# Side-chain changes in a minibinder against an Enterococcus DUF4325 protein

The starting design is a 75-residue helical minibinder with no reliably predicted position on its target, a DUF4325 domain-containing protein from Enterococcus. All structures and binding effects described here are computed, not measured.

Target sequence, which may be one domain of the protein: MEERLYISELIKSDLAVSSEKASIVFNKLQKNLKLNVSTIIDFSGIKSLTTAFLNVAIGELYRYEKKDTLNKYISIDVSTLSKLQIDKVKMVMDNSRTKYNSELKKKIDEVTLHGETD

Starting binder sequence: SNLNGNPTGAQRIRINILRRQIAYFSRDLKITKIDLKELEELGAPQESIKRTKYRVKVIEEVIEMLKKKLEEELQ

Modelled complex:
């Protein structure tokens, strides 16, 4: 079973930049994984996409799921991203798969992701 | 380095890790600065802009710390 997930519709914004809205995406992706629903992430209509948003929305899944599972069930429609946005996704995915940066990455992400809601 | 002035196997591993970390966070810094410019141009919420500015500062500090550690390993 497969769902195309329109990020702008889900977060009700064209700015994918806040941790609160990123958490909405994370929760939806985690729910779909638990239900064995494959997800195609669609960024149509998004004007700004930050690495901070991507770390929370997608990167955090690697703390709870194996990379092979995530690769199998989650895909990103790269035709809905600019070249720069593709580079941002690649950087987030590359970092989330490696453990040698994890302590420093956690510190940076905690400072910039933690406590941004509300 | 060991008693003969040559890096040990462990030291060479640490140097390689530090260089890869510096390269990674330098790329992260470049992209984060681009994120900041985009947020400012689009008139994003001030909290998002403030957090991104702070992230730039934190990444710069991490890179400086890593470069200091690398200099110490190469001495």
């Amino acid at each position: 079973m497969e769902e195309r997930l329109y990020i702008s519709e889900l977060i009700k914004s064209d700015l994918a930049v806040s941790s609160e809205k990123a958490s909405i995406v994370f929760n939806k992706l985690q729910k779909n994984l638990k239900l064995n629903v494959s997800t195609i992430i669609d960024f149509s209509g998004i004007k700004s996409l930050t690495t901070a948003f991507l770390n929370v929305a997608i990167g955090e899944l690697y703390r709870y799921e194996k990379k092979d599972t995530l690769n199998k069930y989650i895909s990103i429609d790269v035709s809905t991203l600019s070249k720069l946005q593709i580079d941002k996704v690649k950087m987030v995915m590359d970092n989330s798969r490696t453990k040698y940066n994890s302590e420093l990455k956690k510190k940076i992400d905690e400072v910039t992701l933690h406590g941004e809601t509300d | 380095s060991n008693l003969n002035g040559n890096p040990t196997g462990a030291q060479r591993i640490r140097i390689n890790i530090l260089r890869r970390q510096i390269a990674y966070f330098s790329r992260d810094l470049k992209i984060t600065k681009i994120d900041l410019k985009e947020l400012e141009e689009l008139g994003a919420p001030q909290e998002s802009i403030k957090r991104t500015k702070y992230r730039v500062k934190v990444i710069e500090e991490v890179i400086e710390m890593l470069k200091k550690k690398l200099e110490e390993e190469l001495q």

Each candidate alters the binder and is compared with the best design so far, from which it is made.

1. Introducing Y24M in helix 1 is predicted to raise binding to the target greatly. The binder now takes a defined position, with M24 against target N95, T98 and N101. A slender, flexible methionine may fit this polar stretch better than a rigid ring, although the start offers no dependable contacts for comparison. The change is carried forward.

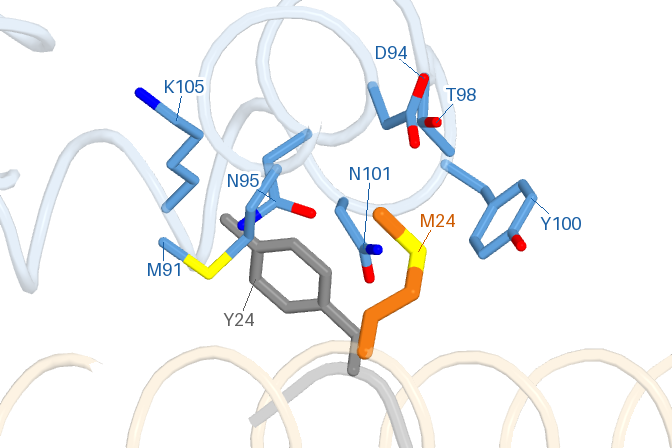
Binder change Y24M, with the old side chain in gray, the new one in orange and target residues, including N95, T98 and N101, in blue. Dashes in these pictures mark polar contacts in a single prediction; the text goes by what most predictions agree on, which may be fewer bonds.

2. After R27W in helix 1 and S48E and Y54A in helix 2, the binder shows a predicted gain in affinity. Position 27 gives up a salt bridge to target D94 and now lies against K90 as well as M91. Binder E48 meets target V17 and S18 more fully than serine does, while A54 loses most of the contact with target V111. Elsewhere, binder M24, I31 and R55 pick up target D94, T51 and I108, respectively, and M24 leaves N101. The gain cannot be assigned to one change, and all three are kept.

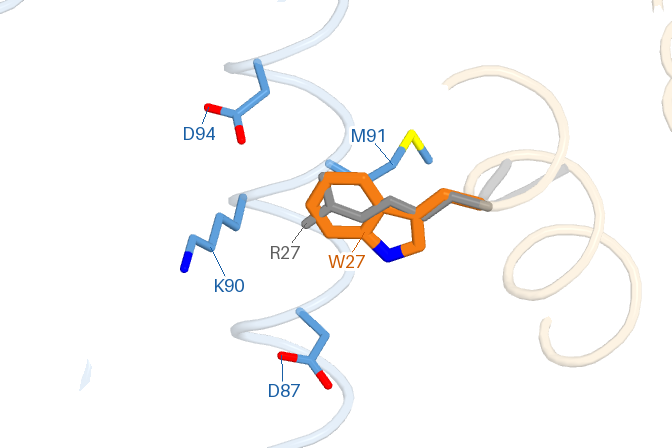
R27W beside target D87, K90, M91 and D94.

3. With D35K in helix 1 and R55L and L66K in helix 2 included, the binder is expected to fall far behind the best design so far. It can no longer be placed reliably. Before the changes, binder D35 hydrogen-bonds to target T51 and pairs with K88, binder R55 pairs with target D109, and binder L66 rests on target L104. Reversing one charge, removing another and putting a third at a hydrophobic contact could each contribute. None is kept.

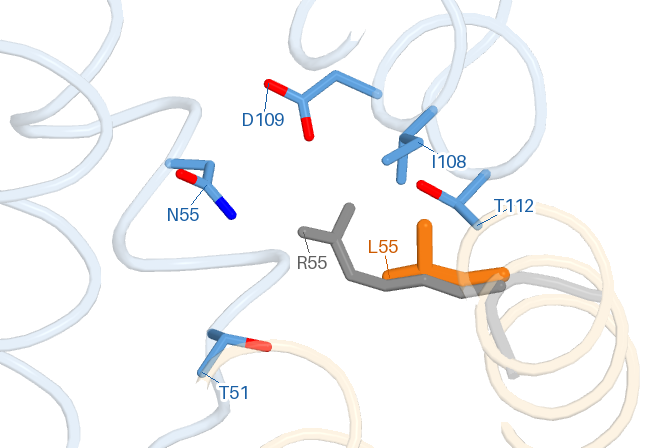
R55L, with the variant overlaid on the earlier pose, near target I108, D109 and T112.

4. R51H, when placed in helix 2 of the best design so far, leaves predicted binding about where it was. The arginine only grazes target S19 and T112, whereas histidine hydrogen-bonds to the backbone of T112 and L113 and touches G115. Binder K57 also reaches target T117. These added contacts near the end of the target chain appear to be worth little, and R51 stays.

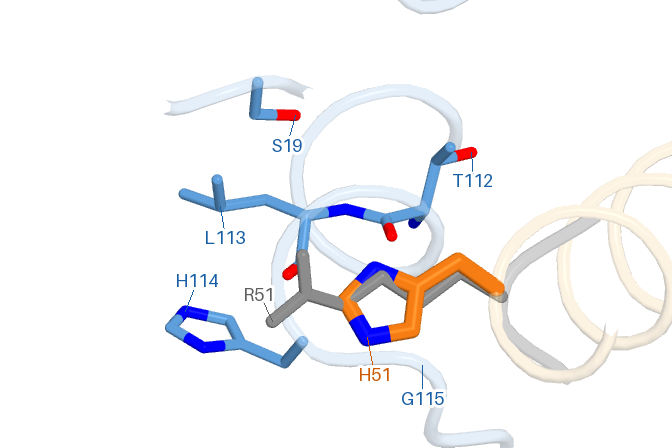
R51H with target S19 and T112 through G115.

5. Here F25Y in helix 1 sharply lowers predicted binding. Both rings sit against target N101, L104 and I108. Binder M24 trades target D94 for N101, and binder I31 loses target T51. The added hydroxyl may be awkward to accommodate beside hydrophobic side chains in this design, but the contacts do not explain so large a loss. F25 is retained.

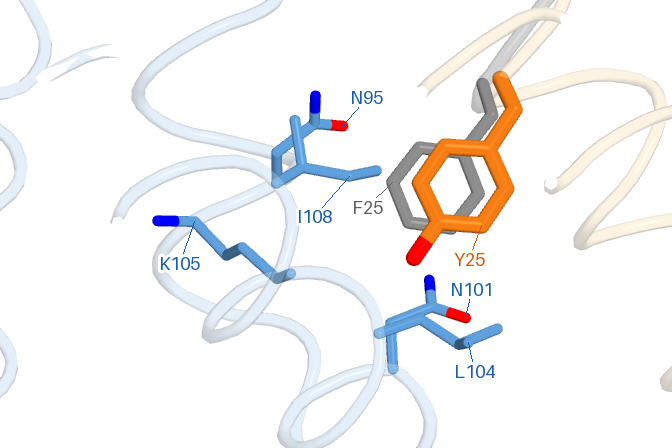
F25Y among target N101, L104, K105 and I108.

6. Introducing E38P in helix 1 is predicted to lower binding greatly. The glutamate forms a salt bridge with target K88, while proline only brushes target S48. A new hydrogen bond from binder E48 to the backbone of target S19 does not make up the difference. Both the lost charge pair and proline's tendency to disrupt a helix are plausible causes, and the change is dropped.

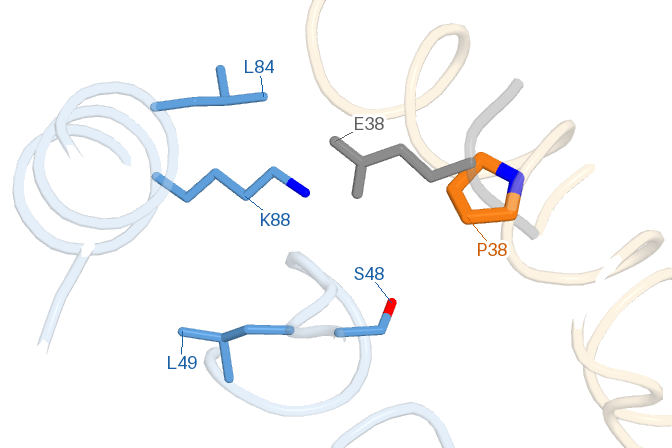
E38P near target S48, L49, L84 and K88.

7. After L42I in helix 1, modelled affinity is about level with that of the best design so far. Leucine touches target S48, and isoleucine touches target L15 instead. One loop contact replaces another with no change in side-chain size or hydrophobic character, which seems an even exchange. L42 stays.

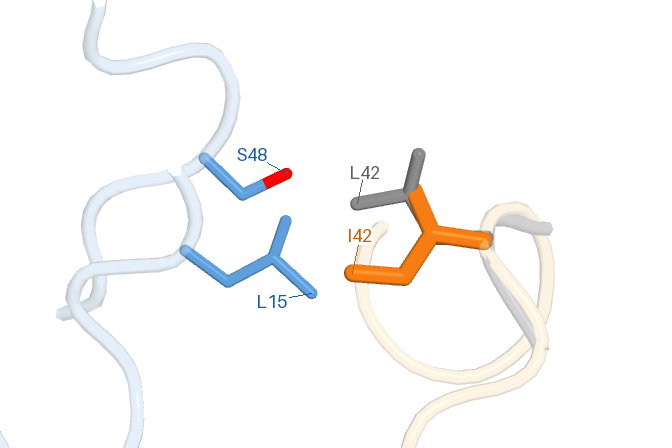
L42I with target L15 and S48.

8. As long as R55P is included in helix 2, the binder is predicted to underperform the best design so far by a wide margin. Arginine lies along target I108 and T112, hydrogen-bonds to T112 and forms a salt bridge with D109. Proline keeps no lasting contact and may also distort the helix. The effect extends to helix 1, where Q21 loses its hydrogen bonds to target Y100 and N101, and M24 loses target D94. R55 is retained.

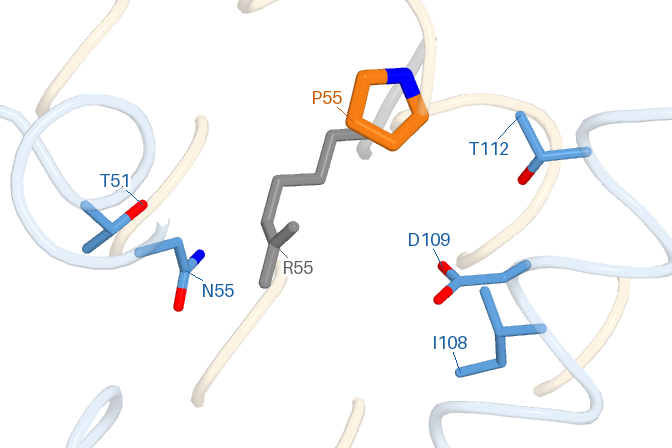
R55P opposite target I108, D109 and T112.

9. F25Y, W27R and I31L, when placed together in helix 1, leave computed binding essentially unchanged. Y25 keeps target L104 and I108 but not N101. R27 exchanges contact with target K90 for the salt bridge to D94, a residue that binder M24 no longer touches. L31 keeps target K88 and M91 but not T51. Since F25Y alone is very costly in candidate 5, one or both of its companions apparently offset it. The set is not adopted.

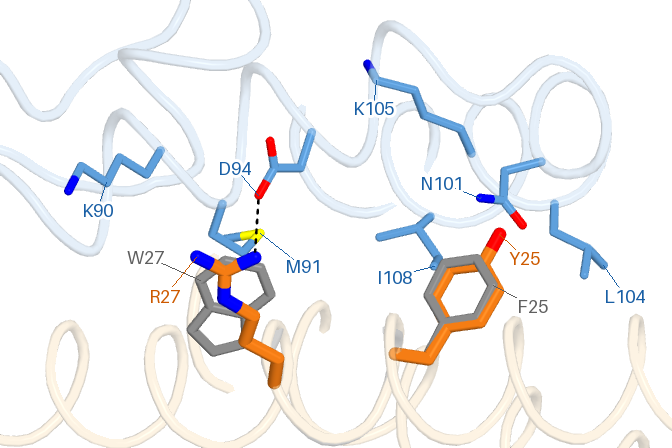
F25Y and W27R with target K90, M91, D94, N101, L104 and I108.

10. Here I31E in helix 1 greatly lowers predicted binding. Isoleucine sits against target T51, K88 and M91. Glutamate leaves K88, adds V92 and forms hydrogen bonds with target T51, N55 and N95. Binder E38 gains a hydrogen bond to target S48, but binder Q21, M24 and W27 each lose a contact. The cost of burying a charge probably outweighs the extra hydrogen bonds, and the change is discarded.

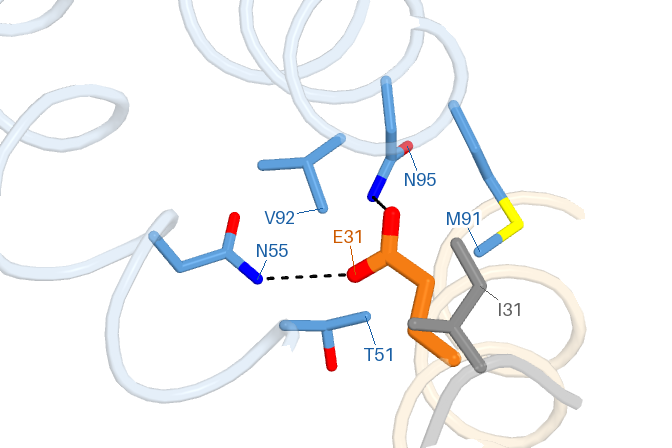
I31E, with the old binder overlaid on the new pose, among target T51, N55, M91, V92 and N95.

11. Introducing V58A in helix 2 is expected to leave binding intact. Alanine reaches the same target residues as valine, I108 and V111, which suggests that a small nonpolar group is enough here. With no clear gain, V58 stays.

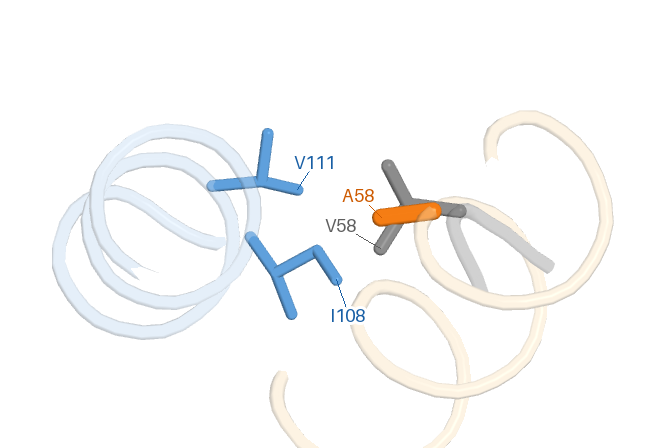
V58A beside target I108 and V111.

12. After D35Y in helix 1, the binder shows a large loss in predicted affinity. As in candidate 3, it has no dependable placement, and this time a single change is responsible. Aspartate touches target T50, hydrogen-bonds to both the backbone and side chain of T51, and pairs with K88. A bulky, neutral ring is unlikely to reproduce this compact polar network. D35 is retained.

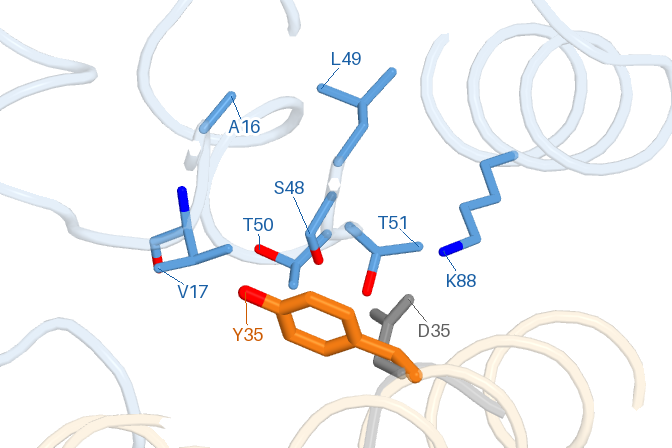
D35Y, with the variant overlaid on the earlier pose, near target T50, T51 and K88.

13. With D28T included in helix 1, the binder is predicted to underperform the best design so far. Threonine preserves the contact with target M91 and adds a hydrogen bond to N95, while packing against target T51 passes from binder I31 to D35. The contacts do not clearly explain the loss, though threonine's branched side chain is often unfavorable in a helix. D28 stays.

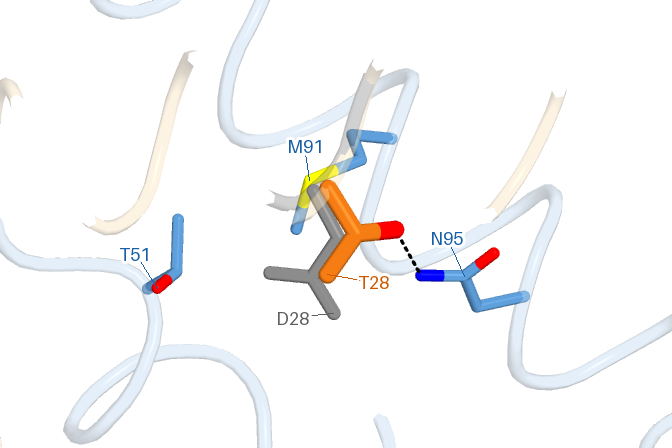
D28T with target T51, M91 and N95.

14. I31L, when placed alone in the best design so far, shifts predicted binding favorably. This helix 1 position keeps target K88 and M91 and exchanges T51 for D87. Binder W27 gains a hydrogen bond to target D87, binder T32 gains one to target T51, and binder R55 reaches target A52. Leucine branches farther from the backbone than isoleucine, which may let the surrounding residues settle more closely. It may also be part of what offsets F25Y in candidate 9. The change is carried forward.

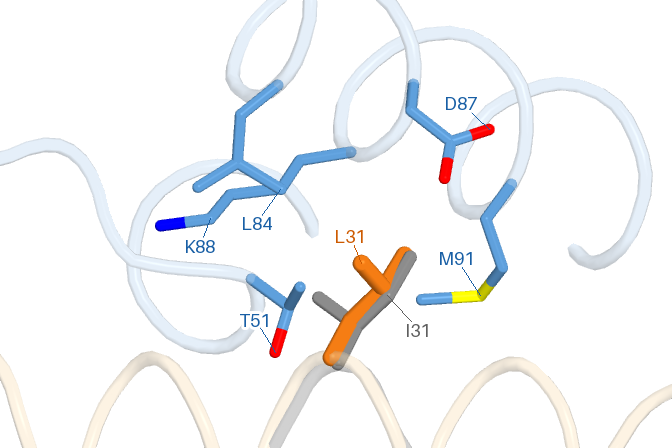
I31L among target T51, L84, D87, K88 and M91.

15. Here V62I in helix 2 keeps modelled binding steady. Both side chains rest on target L104 and I108, and the extra carbon finds no new partner. Valine seems to cover this hydrophobic patch adequately and is retained.

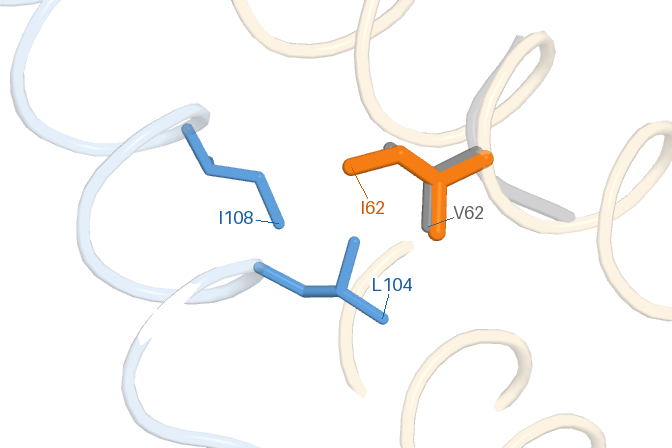
V62I beside target L104 and I108.

16. Introducing V58A, now in the design carrying L31, is predicted to leave binding much as it is. The helix 2 contacts with target I108 and V111 persist, as in candidate 11. Valine's two methyl groups thus appear dispensable in either background, but removing them offers no advantage, and V58 stays.

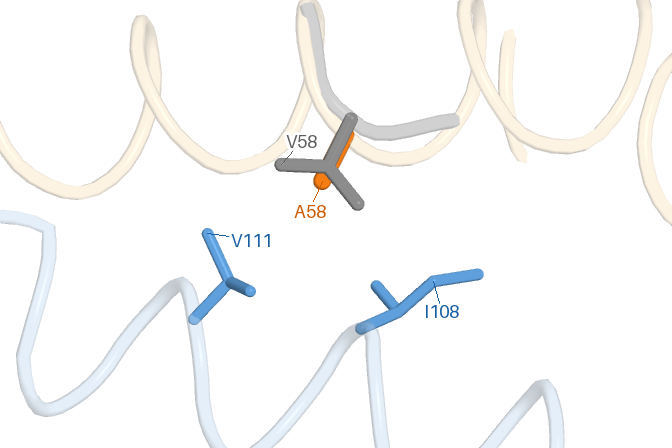
V58A with target I108 and V111.

17. After I17N in helix 1, the binder shows a loss in computed affinity. Isoleucine lies against target Y100, whereas asparagine hardly reaches it. Binder R20 gains contact with Y100, but binder Q21 and T32 lose their hydrogen bonds to target N101 and T51, and binder R55 leaves target A52. A nonpolar side chain probably suits the aromatic ring better and helps hold the helix in place. I17 is retained.

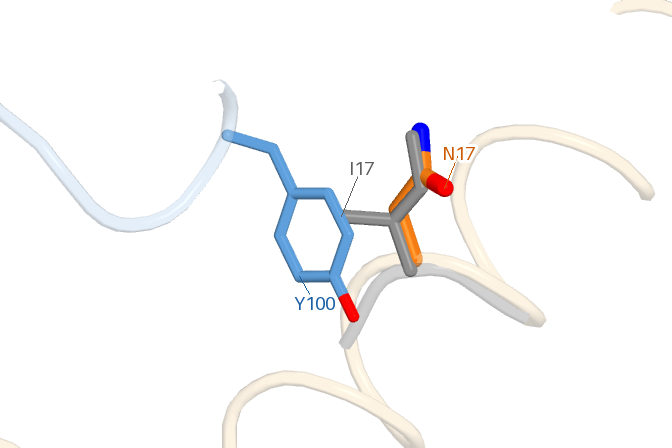
I17N next to target Y100.

18. As long as R55Y is included in helix 2, the binder is expected to trail the best design so far by a large margin. Tyrosine holds none of the arginine's contacts with target A52, I108, D109 and T112. The binder shifts, with I17 and Q21 leaving target Y100 and M24 making new contacts at target N95 and T98. Tyrosine is far easier to fit into a helix than proline, so this result and candidate 8 together point to the arginine's own interactions as important. R55 stays.

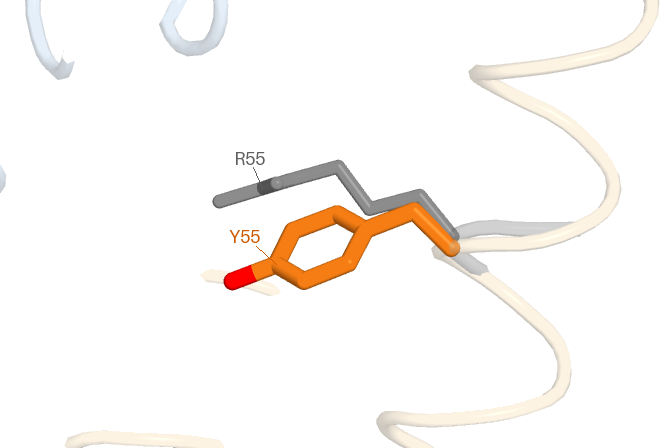
R55Y, with the old binder overlaid on the new pose and no target residue near enough to be drawn.

19. M24Y, when placed in helix 1 of the best design so far, shifts predicted binding very unfavorably. Methionine lies against target D94 and N95, while the restored tyrosine meets M91 and R97 instead. Binder L42 gains target S48, but binder Q21, T32 and R55 lose contacts with target Y100, T51 and A52, respectively. In agreement with candidate 1, the ring seems to hinder the seating of the wider interface. M24 is retained.

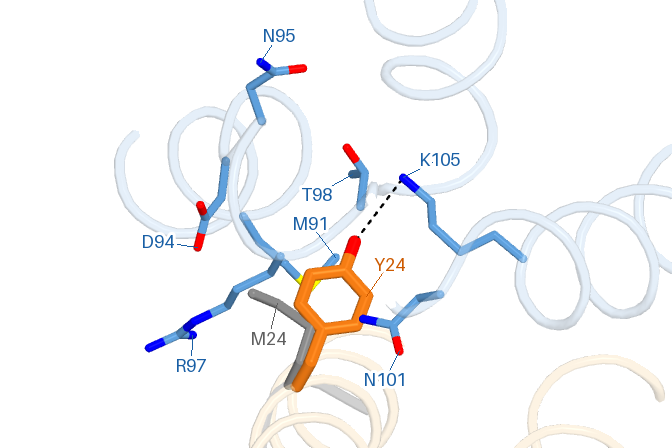
M24Y near target M91, D94, N95 and R97.

The best design overall is candidate 14, which carries Y24M, R27W, I31L, S48E and Y54A. It is predicted to bind far better than the start, and its interface is modelled with confidence.

Final binder sequence: SNLNGNPTGAQRIRINILRRQIAMFSWDLKLTKIDLKELEELGAPQEEIKRTKARVKVIEEVIEMLKKKLEEELQ

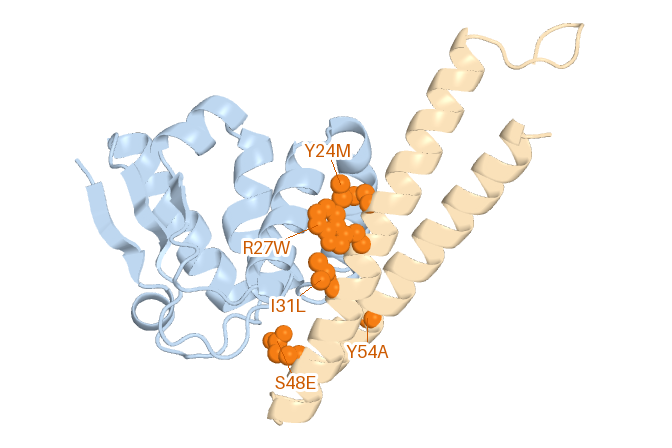
The whole final complex, with the target in pale blue, the binder in pale orange and the side chains that differ from the start as orange spheres.

The predictions favor a binder that presents two helices, with charged anchors flanking a largely nonpolar face. On helix 1, aspartate at 35 engages target T51 and K88, and glutamate at 38 shares that lysine. On helix 2, arginine at 55 engages target D109 and T112. The preferred packing residues are a flexible methionine at 24 against target D94 and N95, leucine at 31 against target D87, K88 and M91, and phenylalanine at 25 against target L104 and I108. Target Y100 is best met by a nonpolar residue at 17, with binder Q21 hydrogen-bonding alongside. Binder W27, E48 and A54 are supported only as a group.

The predictions leave room for isoleucine at binder positions 42 and 62, histidine at 51 and alanine at 58. They disfavor tyrosine at 24, 35 or 55, tyrosine at 25 as a lone change, proline at 38 or 55, a negative charge at 31, asparagine at 17 and threonine at 28. Extra hydrogen bonds do not by themselves improve predicted binding, and the favored designs keep the charged anchors while refining the fit of the side chains around them.